An arginine, long and positively charged, sits on one strand of the target, the bacterial penicillin-binding protein activator LpoB. Around it, strands and loops offer a mixture of acidic, polar and hydrophobic groups. What should a helical minibinder of 77 residues present to such a surface?

Target sequence: MKNKKLIISTLFMGTIFFAGCTHKPEYLPENSPKSSIVTMGIDRQDFEKAASDMAKSLLSSGALDKSGGGKSVVMMSDIVNDTTQRFDVKFLTKKLGIAILNSGKAILTSAVGTQRDDLAQDTRKLRNNDEFKKSTTIQKNTLYAPSLSLSGSILQRTAKANRDEQIVEYYFQLSLTDIKTGLVTWEDEVVIGKIGSNDTVTW

Starting binder sequence: SEELQRLIERLADRADALLDHMDERPWFSREEARQGRRFYFQFKQAARRGSSDPEFREYVRRLGREFDRFSRYIRSQ

Nothing here has been measured in a laboratory: the structures and all effects on binding are a model's predictions. Each variant mutates the binder and is compared with the running best, initially the starting design, which the model cannot place on the target with confidence.

## Variant 1

What happens with D20→L, which trades an acid for a hydrophobic side chain in the binder's helix 1? With the starting position uncertain, D20 has no contacts to go by.

Result: Predicted affinity falls, and the starting design stays. The variant has no reliable placement either, so contacts cannot explain the difference.

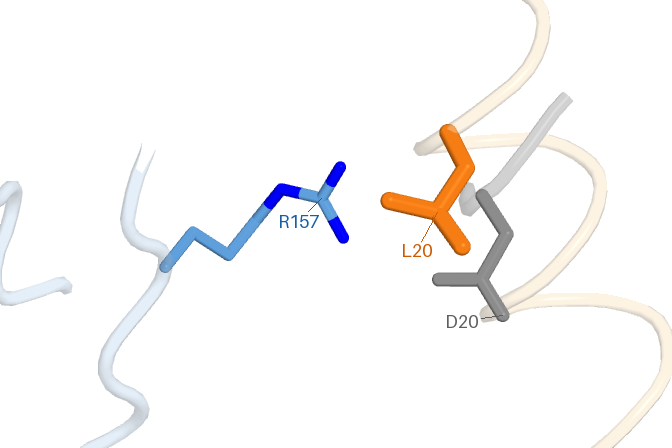
D20→L near target R157, with the old side chain in gray, the new one in orange and the target in blue. Dashes in these pictures mark polar contacts in a single prediction; the description keeps to bonds found in a majority of the models.

## Variant 2

How does R34→N + R37→K fare? It replaces two arginines of helix 2 with a neutral amide and a lysine. Neither arginine can be assigned a partner in the starting design.

Result: The predicted effect is negative, and both arginines are kept. The binder's position remains unresolved, and the two mutations cannot be judged separately.

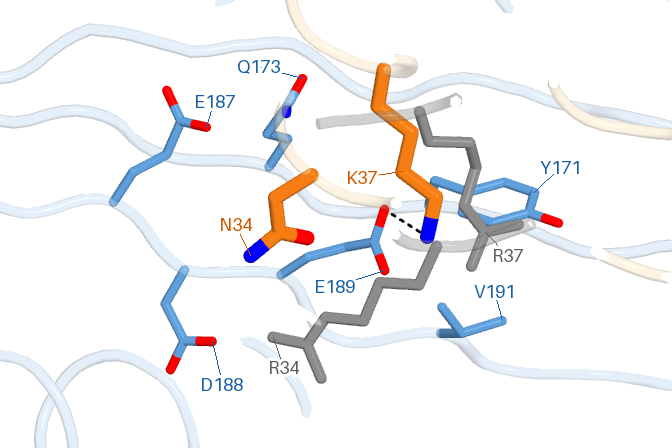
R34→N + R37→K, with target Y171, Q173, E187, D188, E189 and V191.

## Variant 3

What about R49→T, farther along helix 2? A long, charged side chain, again with no dependable contacts, gives way to a short, neutral one.

Result: This is a predicted gain, and the variant becomes the running best. The binder now takes a well-defined position, with T49 resting against G182 in a target loop. Glycine lets a neighbor come close to the backbone, which may suit compact threonine better than arginine.

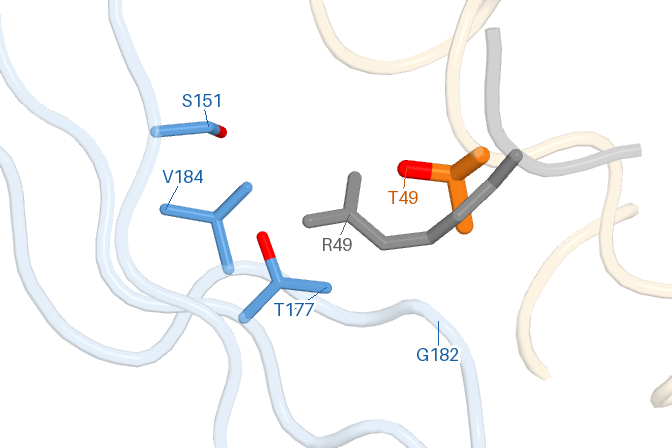
R49→T among target S151, T177, G182 and V184.

## Variant 4

What follows from exchanging two tyrosines, Y40→W + Y59→M? In helix 2, Y40 hydrogen-bonds to target D82 and lies against target L155. In helix 3, Y59 leans on target L183.

Result: Predicted affinity falls sharply, and the model loses confidence in the binder's placement. Tryptophan may fail to reproduce the hydrogen bond, and methionine lacks a flat ring, but either change could be responsible.

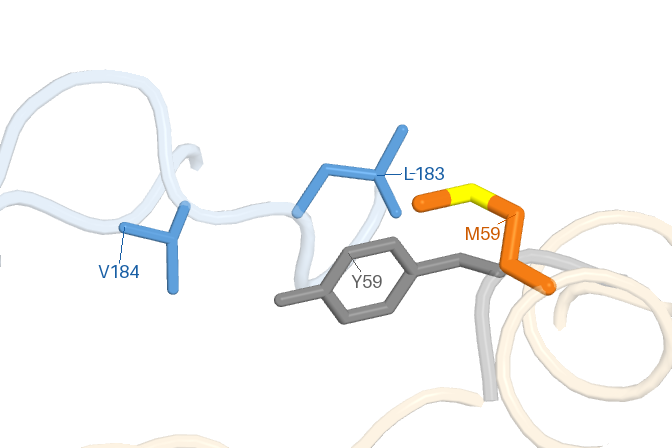
Y59→M, overlaid on the earlier pose, beside target L183 and V184.

## Variant 5

Which way does L19→E + R48→G move the prediction? L19, in helix 1, sits against the target's arginine R157, while R48, in helix 2, only brushes target V80, S151 and G152.

Result: A large predicted loss follows, with no trustworthy arrangement of the complex. An acid beside arginine sounds attractive, but it may sacrifice leucine's nonpolar contact. Glycine also tends to loosen helices, so the cause stays open.

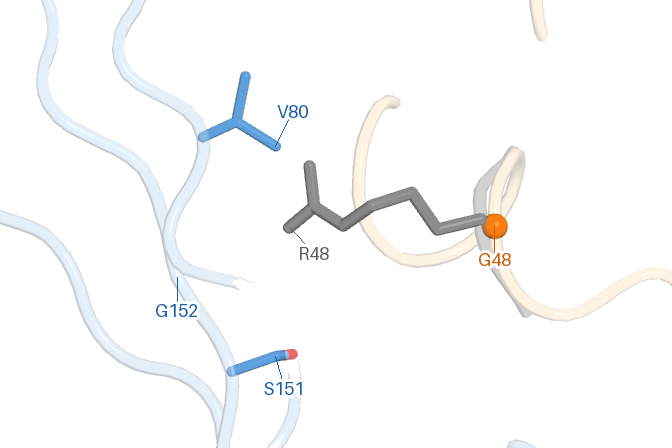
R48→G, superimposed on the earlier pose, with target V80, S151 and G152.

## Variant 6

What would you expect from R34→Y + D53→G? R34 grazes target E189, and D53, in the loop after helix 2, rests on target T181.

Result: The predicted effect is strongly negative, and the binder no longer has a clear position. Removing a positive charge near an acid could contribute, as could a more flexible loop.

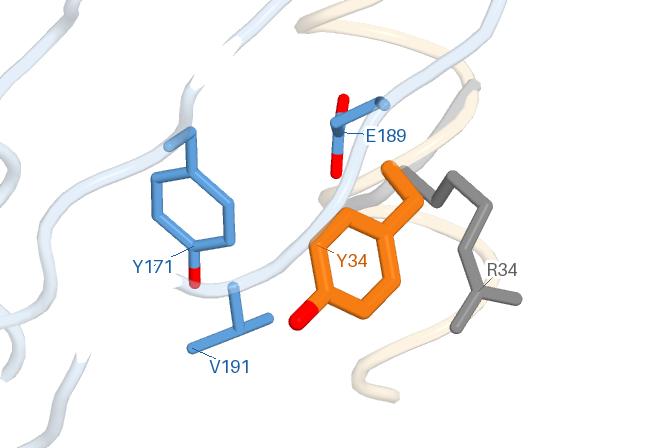
R34→Y, laid onto the earlier pose, near target Y171, E189 and V191.

## Variant 7

How do two swaps among largely hydrophobic residues, F41→I + Y59→F, play out? F41, in helix 2, lies on target L155 and Q173, and Y59 meets target L183.

Result: Predicted affinity falls steeply, leaving the placement uncertain. Branched isoleucine may cover the strands less well than a flat ring, though the missing hydroxyl at binder position 59 could also matter.

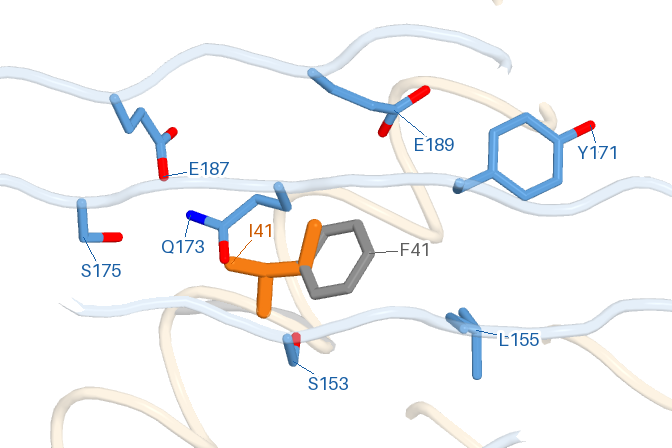
F41→I, overlaid on the earlier pose, with target residues including S153, L155, Q173 and S175.

## Variant 8

What does Q42→L + D53→T do? Q42, in helix 2, makes only glancing contact with target E187, and D53 lies against target T181.

Result: Predicted affinity rises greatly, and both mutations join T49 in the running best. L42 packs against target V184 and E187, while T53 hydrogen-bonds to the backbone of target T181.

The binder also shifts. Its R34 gains a salt bridge to target E187, and its F41 leaves target L155 and picks up G152 and S153. Its Q45 gives up packing on target S175 and a hydrogen bond to target T177. Hydrophobic cover for the valine and an anchored loop plausibly outweigh those losses, but neither mutation can take the credit alone.

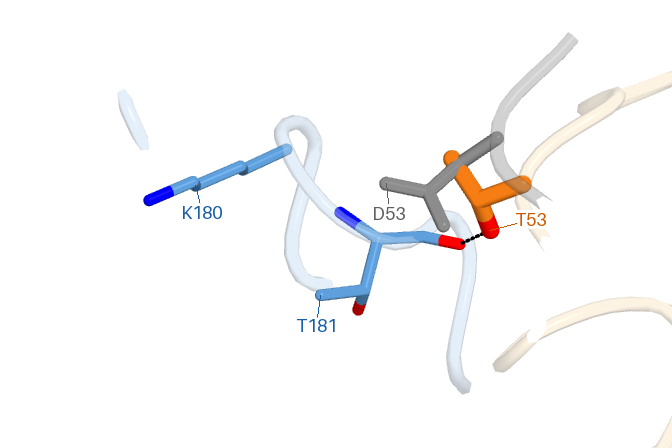
D53→T beside target K180 and T181.

## Variant 9

What if L19→Y puts a ring where leucine touches target R157? Aromatic side chains can stack with arginine, provided they have room.

Result: The predicted loss is large, and no dependable pose emerges. Together with the earlier glutamate variant, this suggests a preference for a moderately sized nonpolar residue here.

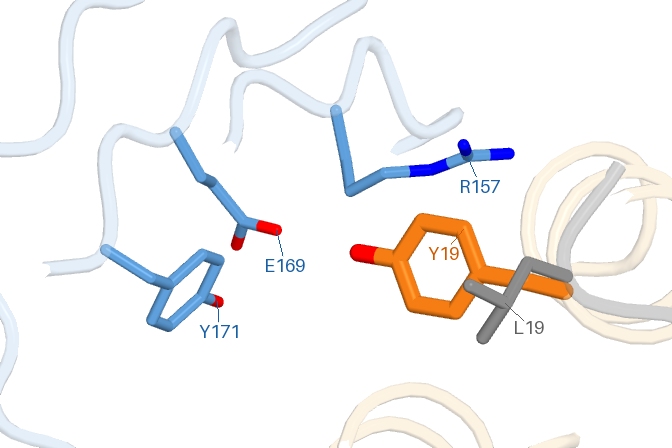
L19→Y, superimposed on the earlier pose, with target R157, E169 and Y171.

## Variant 10

Does E32→L make a difference? This glutamate in helix 2 has no persistent contact with the target.

Result: Predicted affinity falls a long way. L32 finds no steady partner either, yet binder D23 loses its packing on target T158 and its backbone hydrogen bond with target K160. Binder R37 also loses its hydrogen bond to target Y171. The effect appears indirect, and contacts at the mutated position do not explain it.

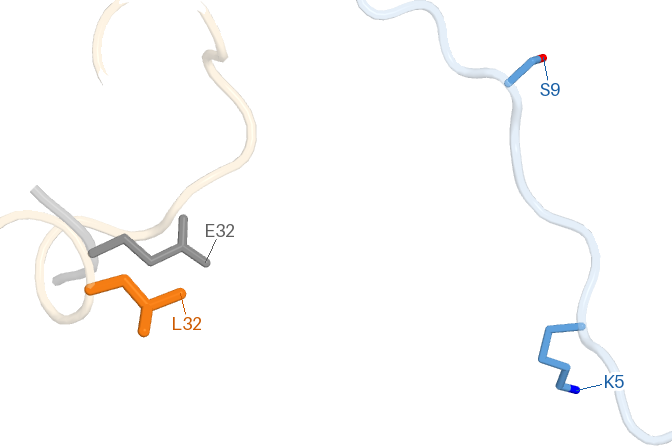
E32→L, drawn with target K5 and S9.

## Variant 11

How does the design respond to D23→A + W27→Y? D23, in helix 1, forms a salt bridge with target R157, touches target T158 and A159, and shares a backbone-to-backbone hydrogen bond with target K160. W27, in a binder loop, has no lasting target contact.

Result: The effect is predicted to be strongly negative. Neither new residue engages the target steadily, and binder R37 loses its hydrogen bond to target Y171. Removing aspartate is the likelier cause, although the loop mutation cannot be excluded.

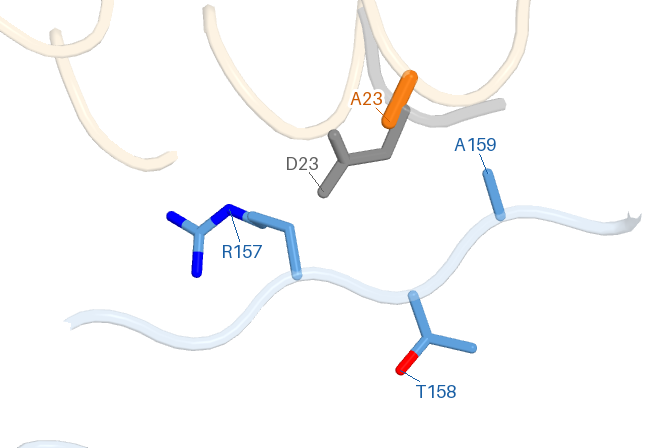
D23→A near target R157, T158 and A159.

## Variant 12

What comes of a larger ring, Y59→W, where tyrosine rests on target L183?

Result: There is a large predicted loss. W59 reaches both L183 and V184 on the target, but the binder moves: its D23 leaves target A159, while its R34 and F41 lose their salt bridge and packing, respectively, with target E187. The extra bulk seems to buy local contact at the expense of the wider fit.

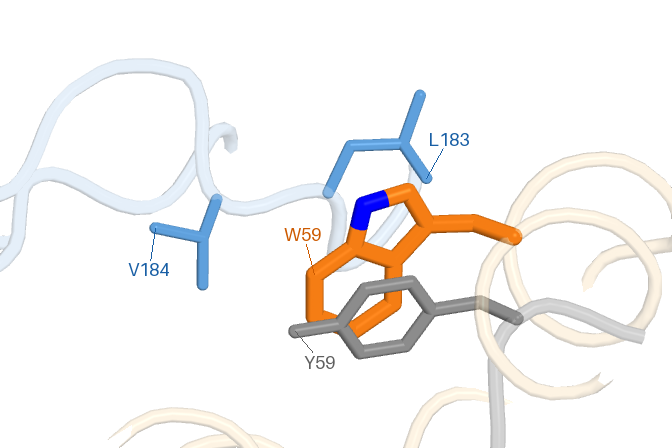
Y59→W with target L183 and V184.

## Variant 13

What happens when F41→D introduces a charge? The phenylalanine now spans target G152, S153, Q173, L174, S175 and E187, a mostly polar set.

Result: Predicted affinity falls heavily, and the model cannot settle on a placement. Polar residues can still form a packing surface for a ring. Aspartate probably leaves that surface uncovered and may repel target E187.

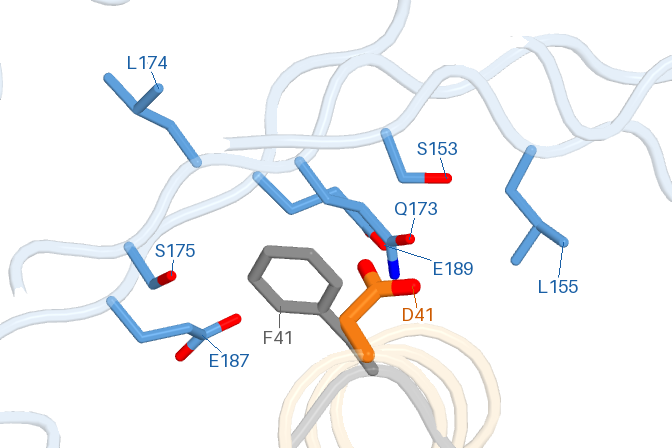
F41→D, laid onto the earlier pose, with target residues including S153, Q173, S175 and E187.

## Variant 14

How do the smaller side chains of Y40→H + T53→S compare? Y40 hydrogen-bonds to target D82 and contacts target L155, while T53 bonds to the backbone of target T181.

Result: The pair brings a large predicted loss. S53 keeps the hydrogen bond and packs on target T181, but H40 loses the bond to target D82 and only skims L155. The binder shifts, separating its L19 from target R157 and its D23 from target T158 and A159. This points toward histidine's shorter reach, without isolating it.

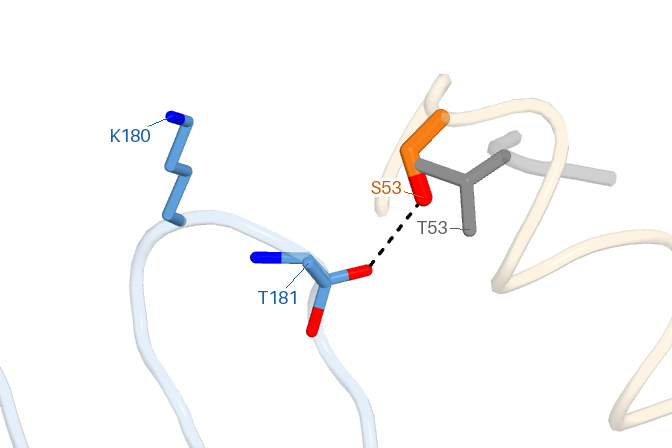
T53→S next to target K180 and T181.

## Variant 15

What does E55→D change? It keeps the charge but shortens a helix 3 side chain that just brushes target L183.

Result: The predicted effect is sharply negative, and the binder's position becomes uncertain. So faint a contact hardly explains this. Aspartate's weaker tendency to form helices is one possibility.

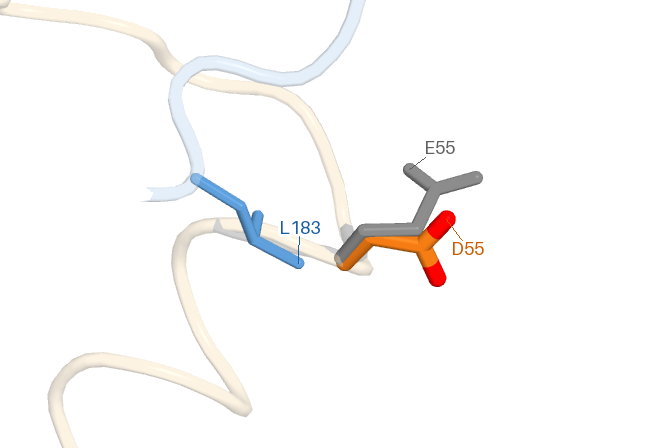
E55→D, overlaid on the earlier pose, near target L183.

## Variant 16

And lengthening an acid, with D23→E? The aspartate pairs with target R157, lies against target T158 and A159, and bonds through its backbone to target K160.

Result: Predicted affinity falls far, with no reliable pose to inspect. Charge alone appears insufficient. Aspartate may have the length that permits both a salt bridge and a close backbone approach, a reading that also fits the alanine variant.

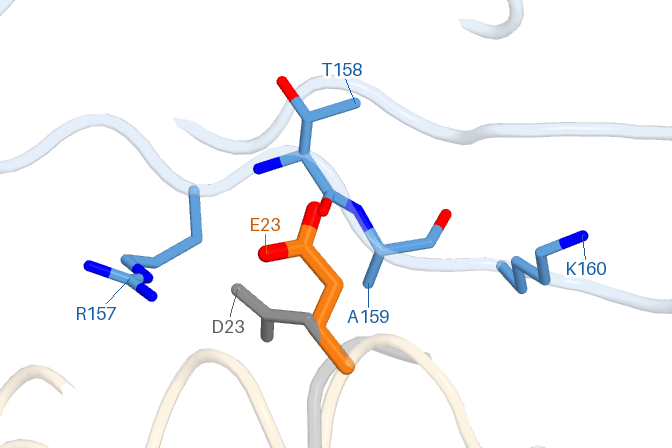
D23→E, superimposed on the earlier pose, with target R157, T158, A159 and K160.

## Variant 17

How does E55→V fare, placing a hydrophobic group where glutamate lightly touches target L183?

Result: A large loss is predicted, and the complex is again poorly defined. Valine, like aspartate, suits helices less well than glutamate, so both mutations may disturb helix 3.

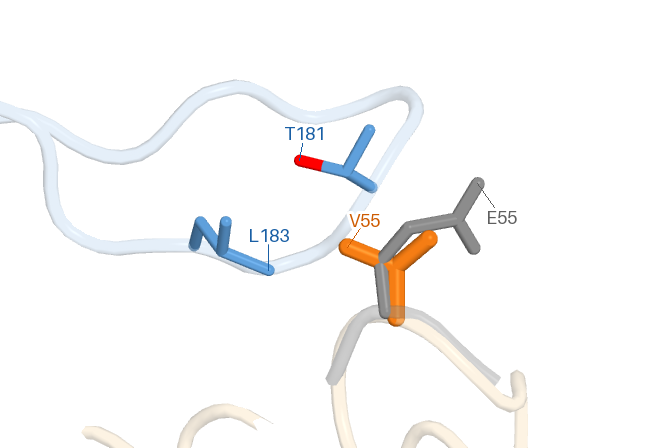
E55→V, laid onto the earlier pose, beside target T181 and L183.

## Variant 18

What about F41→L? It keeps the hydrophobic character but removes the ring lying across target G152, S153, Q173, L174, S175 and E187.

Result: Predicted affinity falls steeply, and no convincing placement remains. Since the isoleucine and aspartate variants also fare badly, the ring's broad, flat shape probably matters beyond hydrophobicity alone.

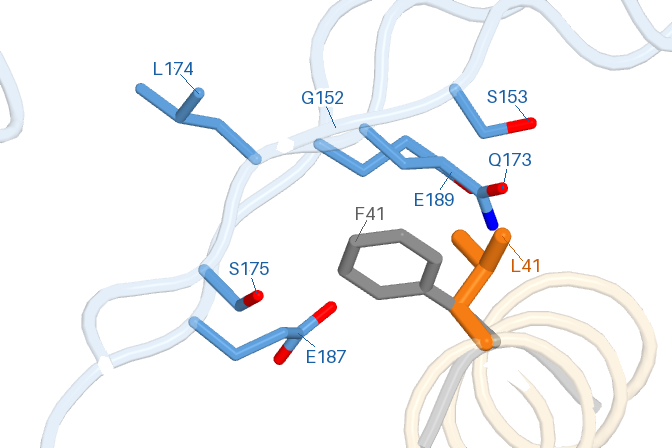
F41→L, overlaid on the earlier pose, with target residues including G152, S153, Q173 and S175.

## What the target wants

The best design overall is variant 8, carrying Q42→L + R49→T + D53→T. Its predicted affinity is far above that of the start, and its interface is modelled with confidence.

Final binder sequence: SEELQRLIERLADRADALLDHMDERPWFSREEARQGRRFYFLFKQAARTGSSTPEFREYVRRLGREFDRFSRYIRSQ

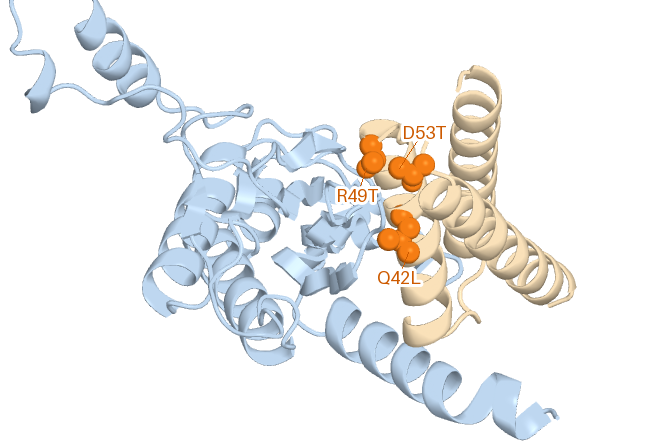
The whole final complex, with the target in pale blue, the binder in pale orange and the side chains that differ from the start as orange spheres.

Over the target's strands, the predictions favor aromatic residues on helix 2: phenylalanine at binder position 41 for broad packing, and tyrosine at 40 to reach target D82 and L155. Polar contacts surround them. Binder R34, R37 and R38 form salt bridges with the target's acidic stretch from E187 to E189. Binder Q45 hydrogen-bonds to target S151 and S175, and binder R48 to the backbone of target D78 and G152.

Around target R157, the favored helix 1 supplies salt bridges from D16, D20 and D23, with L19 for packing. Position 23 appears to need aspartate's short reach as well as its charge.

Along the target loop from T181 to V184, the predictions favor compact, neutral binder residues, threonine at 49 and 53 alongside S51, with hydrophobic support from L42, F56 and Y59. The evidence for L42 and T53 is shared, and some contacts, including those of binder D16, S51 and F56, are untested by mutation.

The predictions argue against removing the ring at binder position 41, adding bulk at 19 or 59, or lengthening the acid at 23. They also favor keeping binder E32 and E55, whose tested replacements bring large predicted losses although these glutamates make little or no contact with the target.